Scientist: The target is the Coil containing protein from unclassified Zobellviridae: MKTNLPTSKRQLKKLHAKWTSGELTVVLNRHTAAGNDKGVANTEKLIALAVEYEGVLTADAAHKAELDASRPEREKKANAAMTKRMGVSKEKFLAAKAK

The starting nanobody, numbered sequentially along its chain, is: QVQLVESGGGSVQAGGSLRLSCAASGNTDSIFAMGWFRQAPGKEREGVAALHPFLFLTYYADSVKGRFTVSLDNAKNTVYLQMNSLKPEDTALYYCAADESPRTVSEFLSGDYDYWGQGTQVTVSA

Predicted structure:
Amino acid sequence: MKTNLPTSKRQLKKLHAKWTSGELTVVLNRHTAAGNDKGVANTEKLIALAVEYEGVLTADAAHKAELDASRPEREKKANAAMTKRMGVSKEKFLAAKAK
Amino acid sequence: QVQLVESGGGSVQAGGSLRLSCAASGNTDSIFAMGWFRQAPGKEREGVAALHPFLFLTYYADSVKGRFTVSLDNAKNTVYLQMNSLKPEDTALYYCAADESPRTVSEFLSGDYDYWGQGTQVTVSA
């Protein structure tokens, strides 16, 4: 039997915009009360996918926060490296001119 | 870009049954809701039955509960409407619809679906 599951990350993301793991748990409870065994089985799989996706979102958010927090220092380093490179180039020019 | 083609309409006496079919083609992977709407002469189009392909949820207008059943054959990308115990009041042009939005429970019979079929006529004689 084919399952009614999202087959792509795009479909999962789109579904998750309205149906988080918490909201899917409400659907699971509805199917359980109704005795809809197929609905129960399929919704359990959807919840597992949603929980996994939510874990990815949390990890991505933590990584982005780390990058954003370090941005001023990384930009400061890059600017300092560029200024030093410009200074070395100037020293080369002046040295060549003295010769 | 989804195309919907209805079939199975016709004339039947009260108490009879009909089965409507709606074959979907195109980018059907983007569809999160499918359903049936109907419009009788002089009346506004109304939601009849709908389903959520991923959640195994179905929704029915009160006027058809217990008589109509919506179902989906994913392998054929075809949604069906089994109509039993038909009444003259069920006479209408029946439309298949599909939507790219993962609708909430309260939105499933709202008439703002993205894609619509041409309609198939159902006529129920007294």
């Amino acid at each position: 039997m084919k399952t009614n599951l999202p087959t792509s990350k795009r479909q999962l993301k789109k579904l998750h915009a309205k149906w988080t793991s918490g909201e899917l748990t409400v659907v699971l409870n509805r199917h359980t009360a109704a005795g809809n065994d197929k609905g129960v089985a399929n919704t359990e799989k959807l919840i597992a996918l949603a929980v996994e996706y939510e874990g990815v979102l949390t990890a991505d958010a933590a990584h982005k926060a780390e990058l954003d927090a370090s941005r001023p220092e990384r930009e400061k380093k890059a600017n300092a490296a560029m200024t030093k490179r410009m200074g070395v180039s100037k020293e080369k020019f002046l040295a060549a001119k003295a010769k | 870009q989804v195309q919907l083609v209805e079939s199975g309409g016709g004339s039947v006496q009260a108490g009879g049954s009909l089965r409507l079919s709606c074959a979907a083609s195109g980018n059907t992977d983007s569809i999160f809701a499918m359903g049936w709407f109907r419009q009788a002469p002089g009346k506004e189009r109304e939601g009849v039955a709908a389903l959520h392909p991923f959640l195994f949820l179905t929704y029915y207008a009160d006027s058809v509960k217990g008589r109509f059943t919506v179902s989906l054959d994913n392998a054929k990308n075809t949604v069906y409407l089994q109509m039993n115990s038909l009444k003259p009041e069920d006479t209408a042009l029946y439309y298949c619809a599909a939507d790219e939005s993962p609708r909430t429970v309260s939105e499933f019979l709202s008439g703002d679906y993205d894609y619509w079929g041409q309609g198939t006529q159902v006529t129920v004689s007294a």

Colleague: Every structure, and every gain, loss or neutral effect described here, is computed rather than measured.

Scientist: What does L to V at position 57, in the binder's CDR2, do?

Colleague: It is expected to hurt. L57 rests against target V27 and R30, whereas valine only grazes those two and H31. Valine is still hydrophobic but one carbon shorter, so it probably lacks the reach. The starting design remains the incumbent, the best so far.

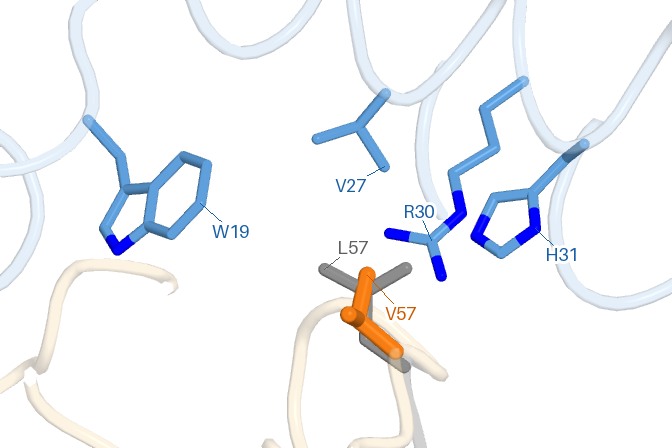
L to V at binder position 57, with the old side chain gray, the new one orange, and target W19, V27, R30 and H31 blue. The close-ups each come from a single predicted structure, whose polar contacts are dashed; the text goes by what most predictions agree on, which may be fewer bonds.

Scientist: And P to W at position 102, in CDR3?

Colleague: Predicted binding is stronger. Proline lies against target K14, L15 and K18. Tryptophan keeps these and also reaches P6 and L46, suggesting that its broad ring covers nonpolar surface left open by proline. Elsewhere, binder F54 gains packing with target T3 and N42, binder D29 trades a backbone hydrogen bond to target Q11 for one to N4, and binder F32 leaves target Q11 and K14. This mutant becomes the incumbent.

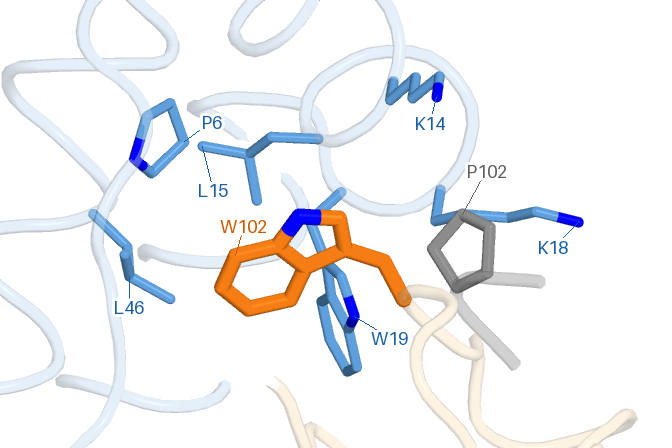
P to W at position 102, with target P6, K14, L15, K18, W19 and L46.

Scientist: With W102 in place, how does R to L at position 103 fare?

Colleague: It is predicted to be very damaging. The backbone of R103 hydrogen-bonds to target W19. Leucine could in principle do the same, but the mutant has no reliable modelled pose, so contacts cannot explain the loss.

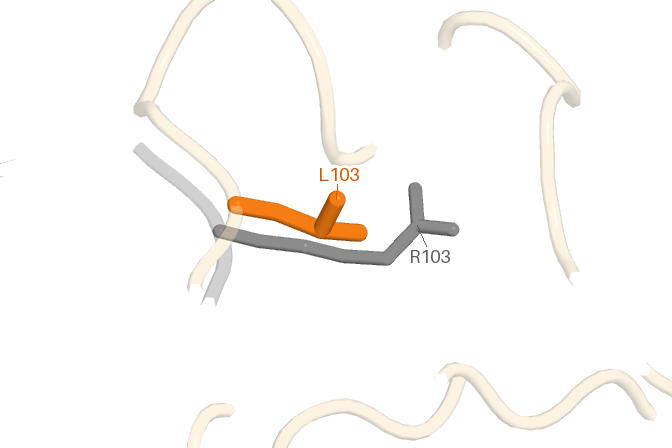
R to L at position 103, with no target residue close enough to draw.

Scientist: What about F to R at both position 32 in CDR1 and position 54 in CDR2?

Colleague: Predicted binding is far weaker. In the incumbent, both rings touch target T3, and F54 also meets target L5, N42 and L46. Where the mutant sits is uncertain. Putting charge beside leucines is plausibly costly, but neither substitution can be blamed separately.

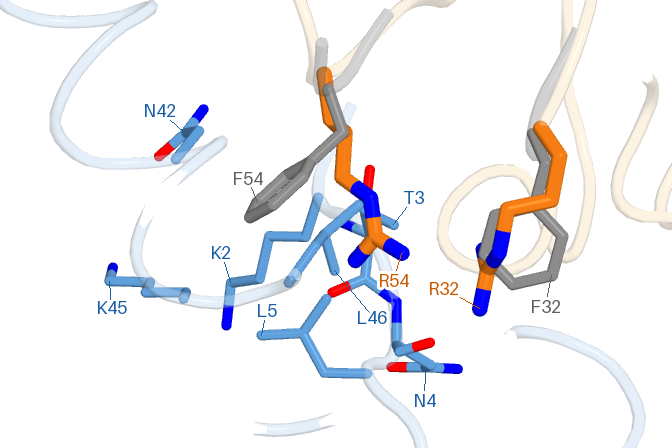
F to R at positions 32 and 54, laid onto the earlier pose, with target T3, L5, N42 and L46.

Scientist: Take T to Q at position 28, in CDR1, with T to M at position 104, in CDR3.

Colleague: That pair is expected to hurt badly. Binder T28 contacts target M1, while T104 just brushes target K18 and W19. Both replacements are longer and might crowd their neighbours, though without a trustworthy pose the cause stays open.

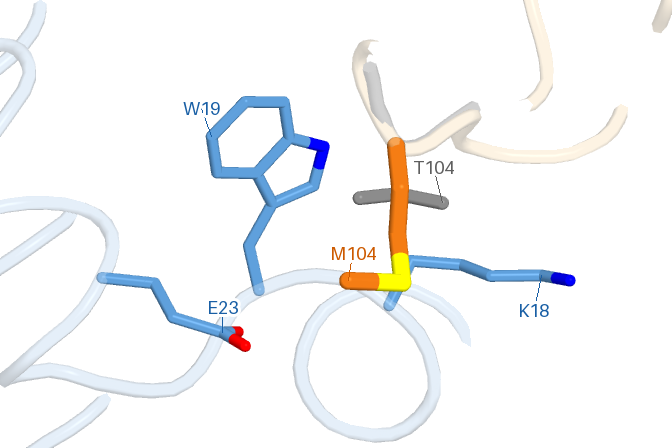
T to M at position 104, with target K18, W19 and E23.

Scientist: What happens with V to P at position 105, also in CDR3?

Colleague: It is predicted to be tolerated, with essentially no change. Valine skims target W19, and proline settles more fully against it. Proline rings often pair well with aromatic faces, but the closer contact brings no clear advantage, and the incumbent keeps valine.

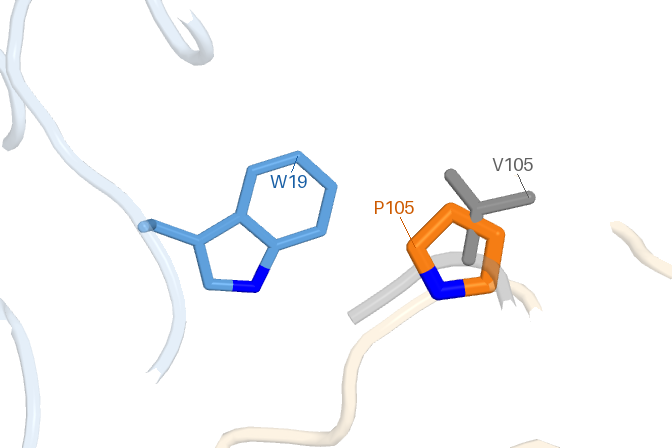
V to P at position 105, with target W19.

Scientist: How about D to Q at position 29, in CDR1, plus F to Y at position 56, in CDR2?

Colleague: Modelled binding is much weaker. D29 lies against target K2 and hydrogen-bonds to the backbones of K2 and N4, while glutamine merely rests on N4. Tyrosine keeps the contacts of F56 with target K38 and G39 but loses N42. Binder W102 gains target W19, apparently too little to compensate. Either substitution could be responsible.

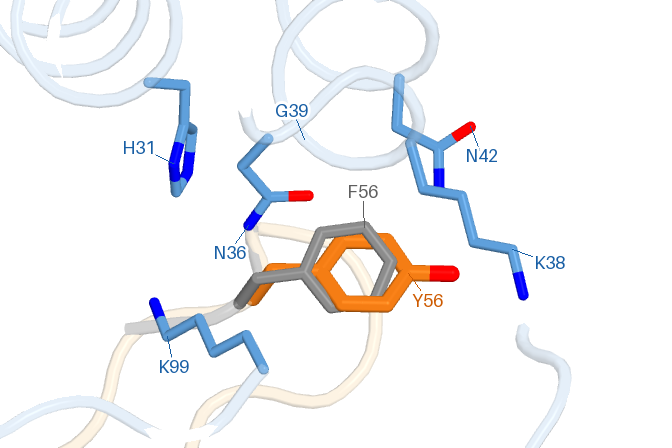
F to Y at position 56, with the old binder laid onto the new pose, near target K38, G39 and N42.

Scientist: And F to H at position 54, alone?

Colleague: The prediction is that it is highly damaging. Phenylalanine sits among target T3, L5, N42 and L46, with a backbone hydrogen bond to N42. The histidine mutant cannot be placed with confidence. Its ring is smaller and more polar, so aromaticity alone seems insufficient.

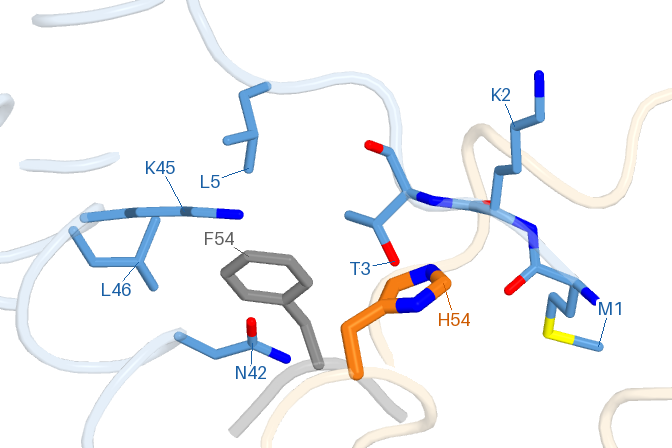
F to H at position 54, laid onto the earlier pose, with target T3, L5, N42 and L46.

Scientist: What does T to L at position 104 do?

Colleague: It is expected to hurt greatly. Threonine makes only glancing contact with target K18 and W19, and no dependable arrangement emerges with leucine. This single substitution suggests the position dislikes a larger, greasier side chain, which also fits the methionine-containing pair.

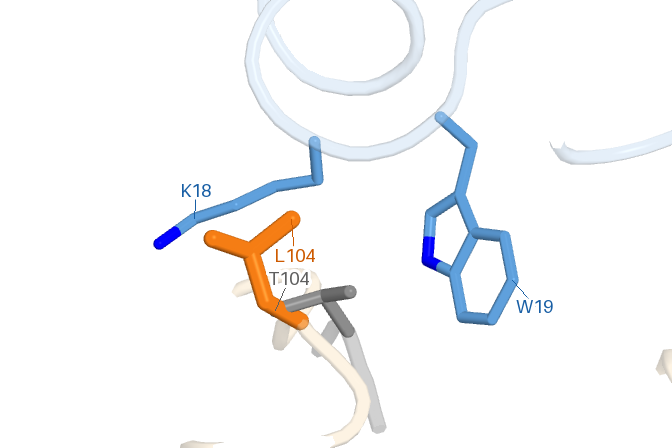
T to L at position 104, with target K18 and W19.

Scientist: How does F to N at position 54 compare with the incumbent?

Colleague: Its predicted binding is far weaker. Asparagine keeps target T3 and the backbone bond to N42, and even adds a hydrogen bond to the N4 backbone. But packing against L5, N42 and L46 disappears. Binder D29 also loses its backbone bond to target N4, and binder L55 loses target T43. A new polar bond apparently cannot replace the hydrophobic fit.

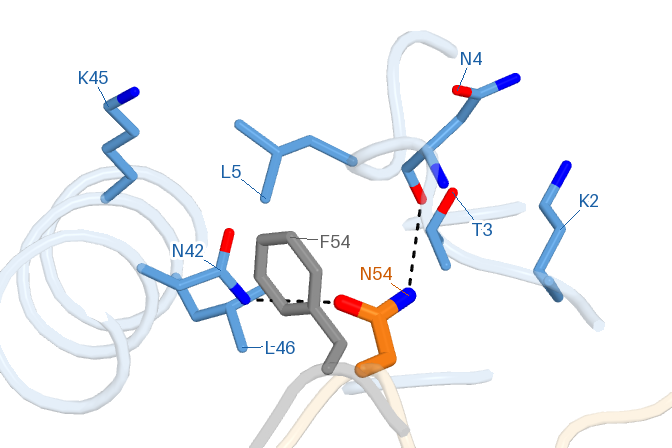
F to N at position 54, with target T3, N4, L5, N42 and L46.

Scientist: And F to I at position 54?

Colleague: That is predicted to be damaging, though less so than histidine or asparagine. Isoleucine retains target T3, L5 and L46 and the backbone bond to N42, but no longer packs against N42. Hydrophobicity seems to do part of the job, and the broad phenyl ring the rest. F54 stays.

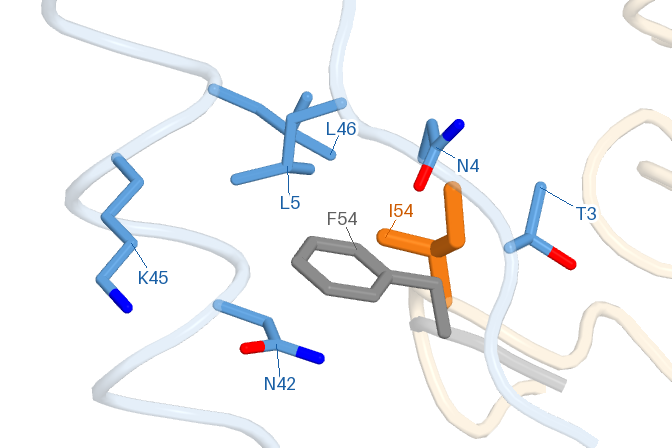
F to I at position 54, with target T3, L5, N42 and L46.

Scientist: What about D to K at position 29?

Colleague: Computed binding is much weaker. Aspartate holds the target backbone at K2 and N4, while the lysine mutant has no convincing placement. Lysine's side chain cannot accept a hydrogen bond and would bring positive charge near target K2, either of which might matter.

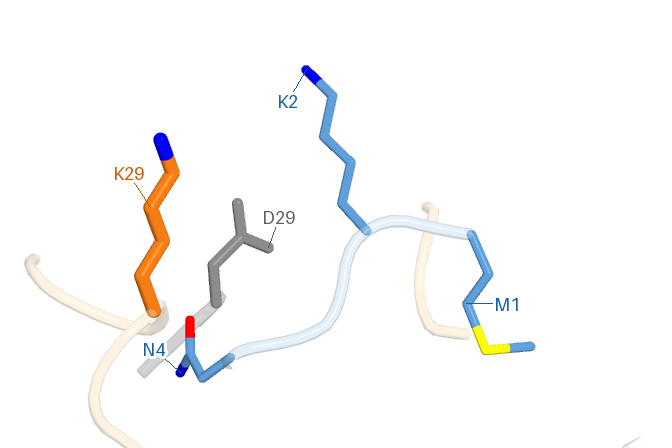
D to K at position 29, with target M1, K2 and N4.

Scientist: Consider L to Y at position 55, in CDR2, with T to R at position 104.

Colleague: Together they are expected to hurt severely. L55 nestles among target W19, L24, T43 and L46, its backbone bonded to H31, while T104 sits at the edge of target K18 and W19. The new contacts are uncertain. Tyrosine may overfill that hydrophobic site, or arginine may be too large at 104.

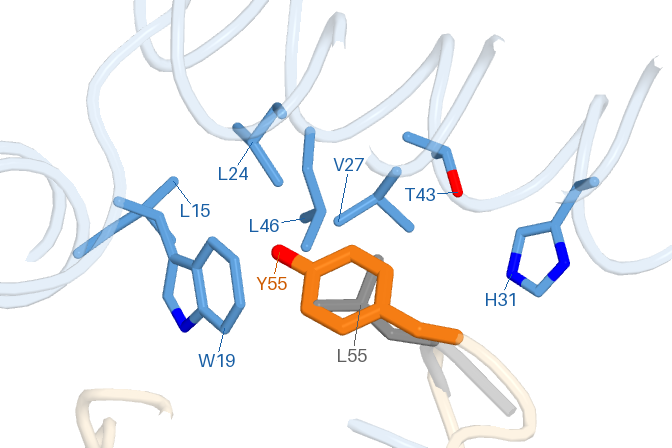
L to Y at position 55, laid onto the earlier pose, with target W19, L24, H31, T43 and L46.

Scientist: What about T to S at position 104 with V to P at position 105?

Colleague: This pair is predicted to be advantageous. Serine only brushes target K18, giving up threonine's faint contact with W19, while proline lies more fully against W19 than valine does. Since proline alone is neutral, serine appears to make the difference, at least alongside proline. A smaller side chain may let the loop settle, consistent with the poor showing of larger ones. Both substitutions join W102 in the incumbent.

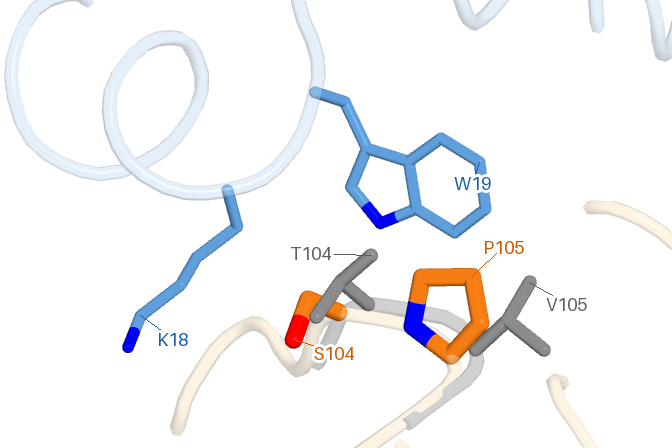
T to S at position 104 and V to P at position 105, with target K18 and W19.

Scientist: On that background, what does R to L at position 103 do?

Colleague: Predicted binding is again far weaker. The backbone bond to target W19 survives, but packing is lost between binder W102 and target K14, binder E107 and target K18, and binder framework N77 and target M1. Arginine may therefore act indirectly, by supporting the shape of CDR3.

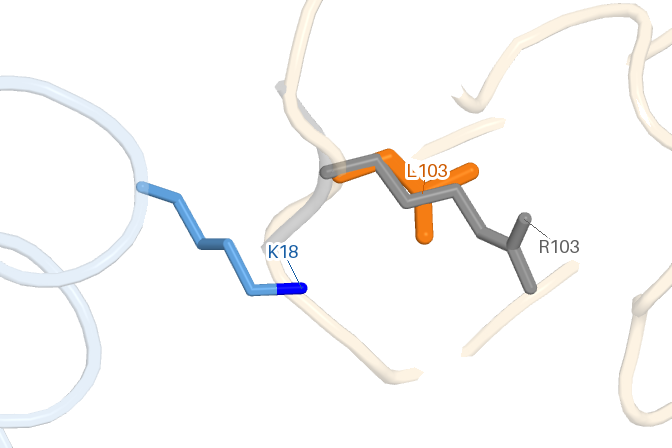
R to L at position 103, with target K18.

Scientist: And D to Q at position 29 with R to E at position 103?

Colleague: That mutant is predicted to be very damaging. Glutamine still touches target K2 and keeps the backbone bond to N4, but loses the hydrogen bond to K2. Glutamate reverses the charge at 103 and loses the bond to target W19, only skimming it and K18. Binder W102 parts from target K14, and target M1 loses binder N77 while gaining binder L72. The two substitutions' effects cannot be separated.

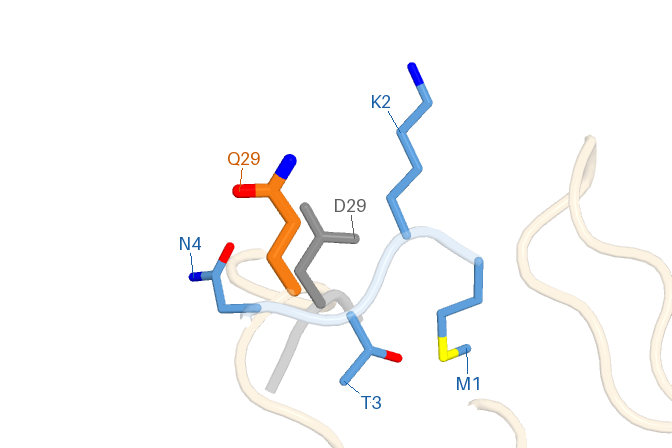
D to Q at position 29, with target M1, K2, T3 and N4.

Scientist: How does D to A at position 99, in CDR3, fare?

Colleague: It is expected to help. Neither residue makes lasting contact with the target, so direct contacts do not explain it. Elsewhere, binder H52 now lies against target W19, and binder S104 against target K18. Removing a charged side chain may let the loops seat more closely. A99 is carried forward.

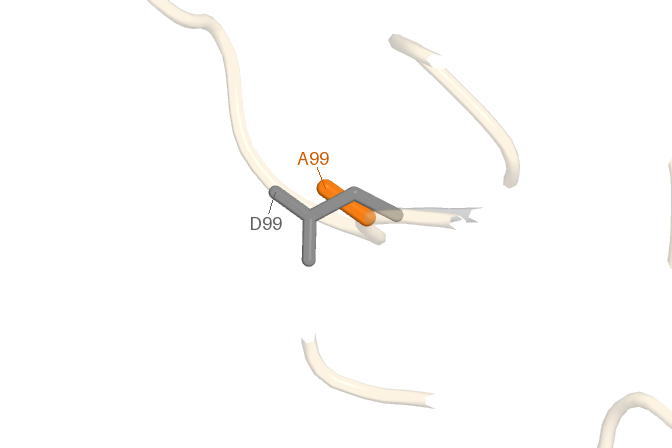
D to A at position 99, with no target residue close enough to draw.

Scientist: Which design is best overall?

Colleague: The one combining D to A at position 99, P to W at 102, T to S at 104 and V to P at 105. Its predicted binding is far stronger than the starting design's, and its interface is confidently modelled. The sequence is: QVQLVESGGGSVQAGGSLRLSCAASGNTDSIFAMGWFRQAPGKEREGVAALHPFLFLTYYADSVKGRFTVSLDNAKNTVYLQMNSLKPEDTALYYCAAAESWRSPSEFLSGDYDYWGQGTQVTVSA

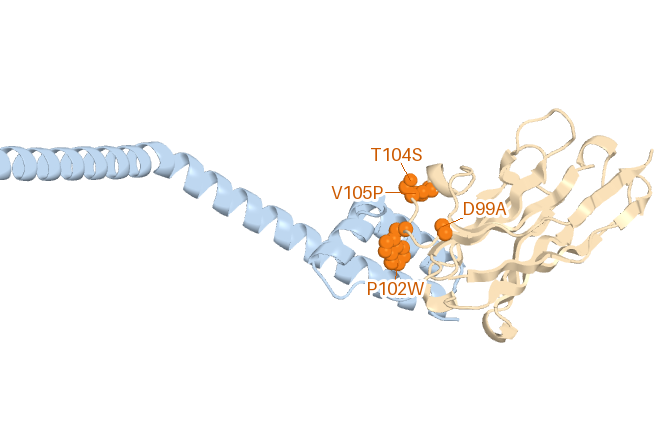
The final complex, with the target pale blue, the binder pale orange and side chains that differ from the start as orange spheres.

Scientist: So what does this target want from a binder?

Colleague: The predictions favor a hydrophobic core of binder F54, L55 and W102, all meeting target L46. Position 54 prefers a large nonpolar ring, and 102 a broad aromatic that reaches target P6 as well as the helix bearing K14, L15 and K18. Binder H52, L55, L57 and P105 surround target W19, with leucine preferred to valine at 57.

Around that core, they favor aspartate at 29 to hydrogen-bond the target's N-terminal backbone, while framework N74 and N77 hold target M1 and binder E107 forms a salt bridge with target K18. In CDR3, they favor arginine at 103 and small residues at 99 and 104, perhaps for loop shape, with serine at 104 seen only alongside proline at 105.

They argue against polar or smaller residues at 54, lysine at 29, leucine at 103 and bulk at 104, even though those last two side chains make little direct contact with the target.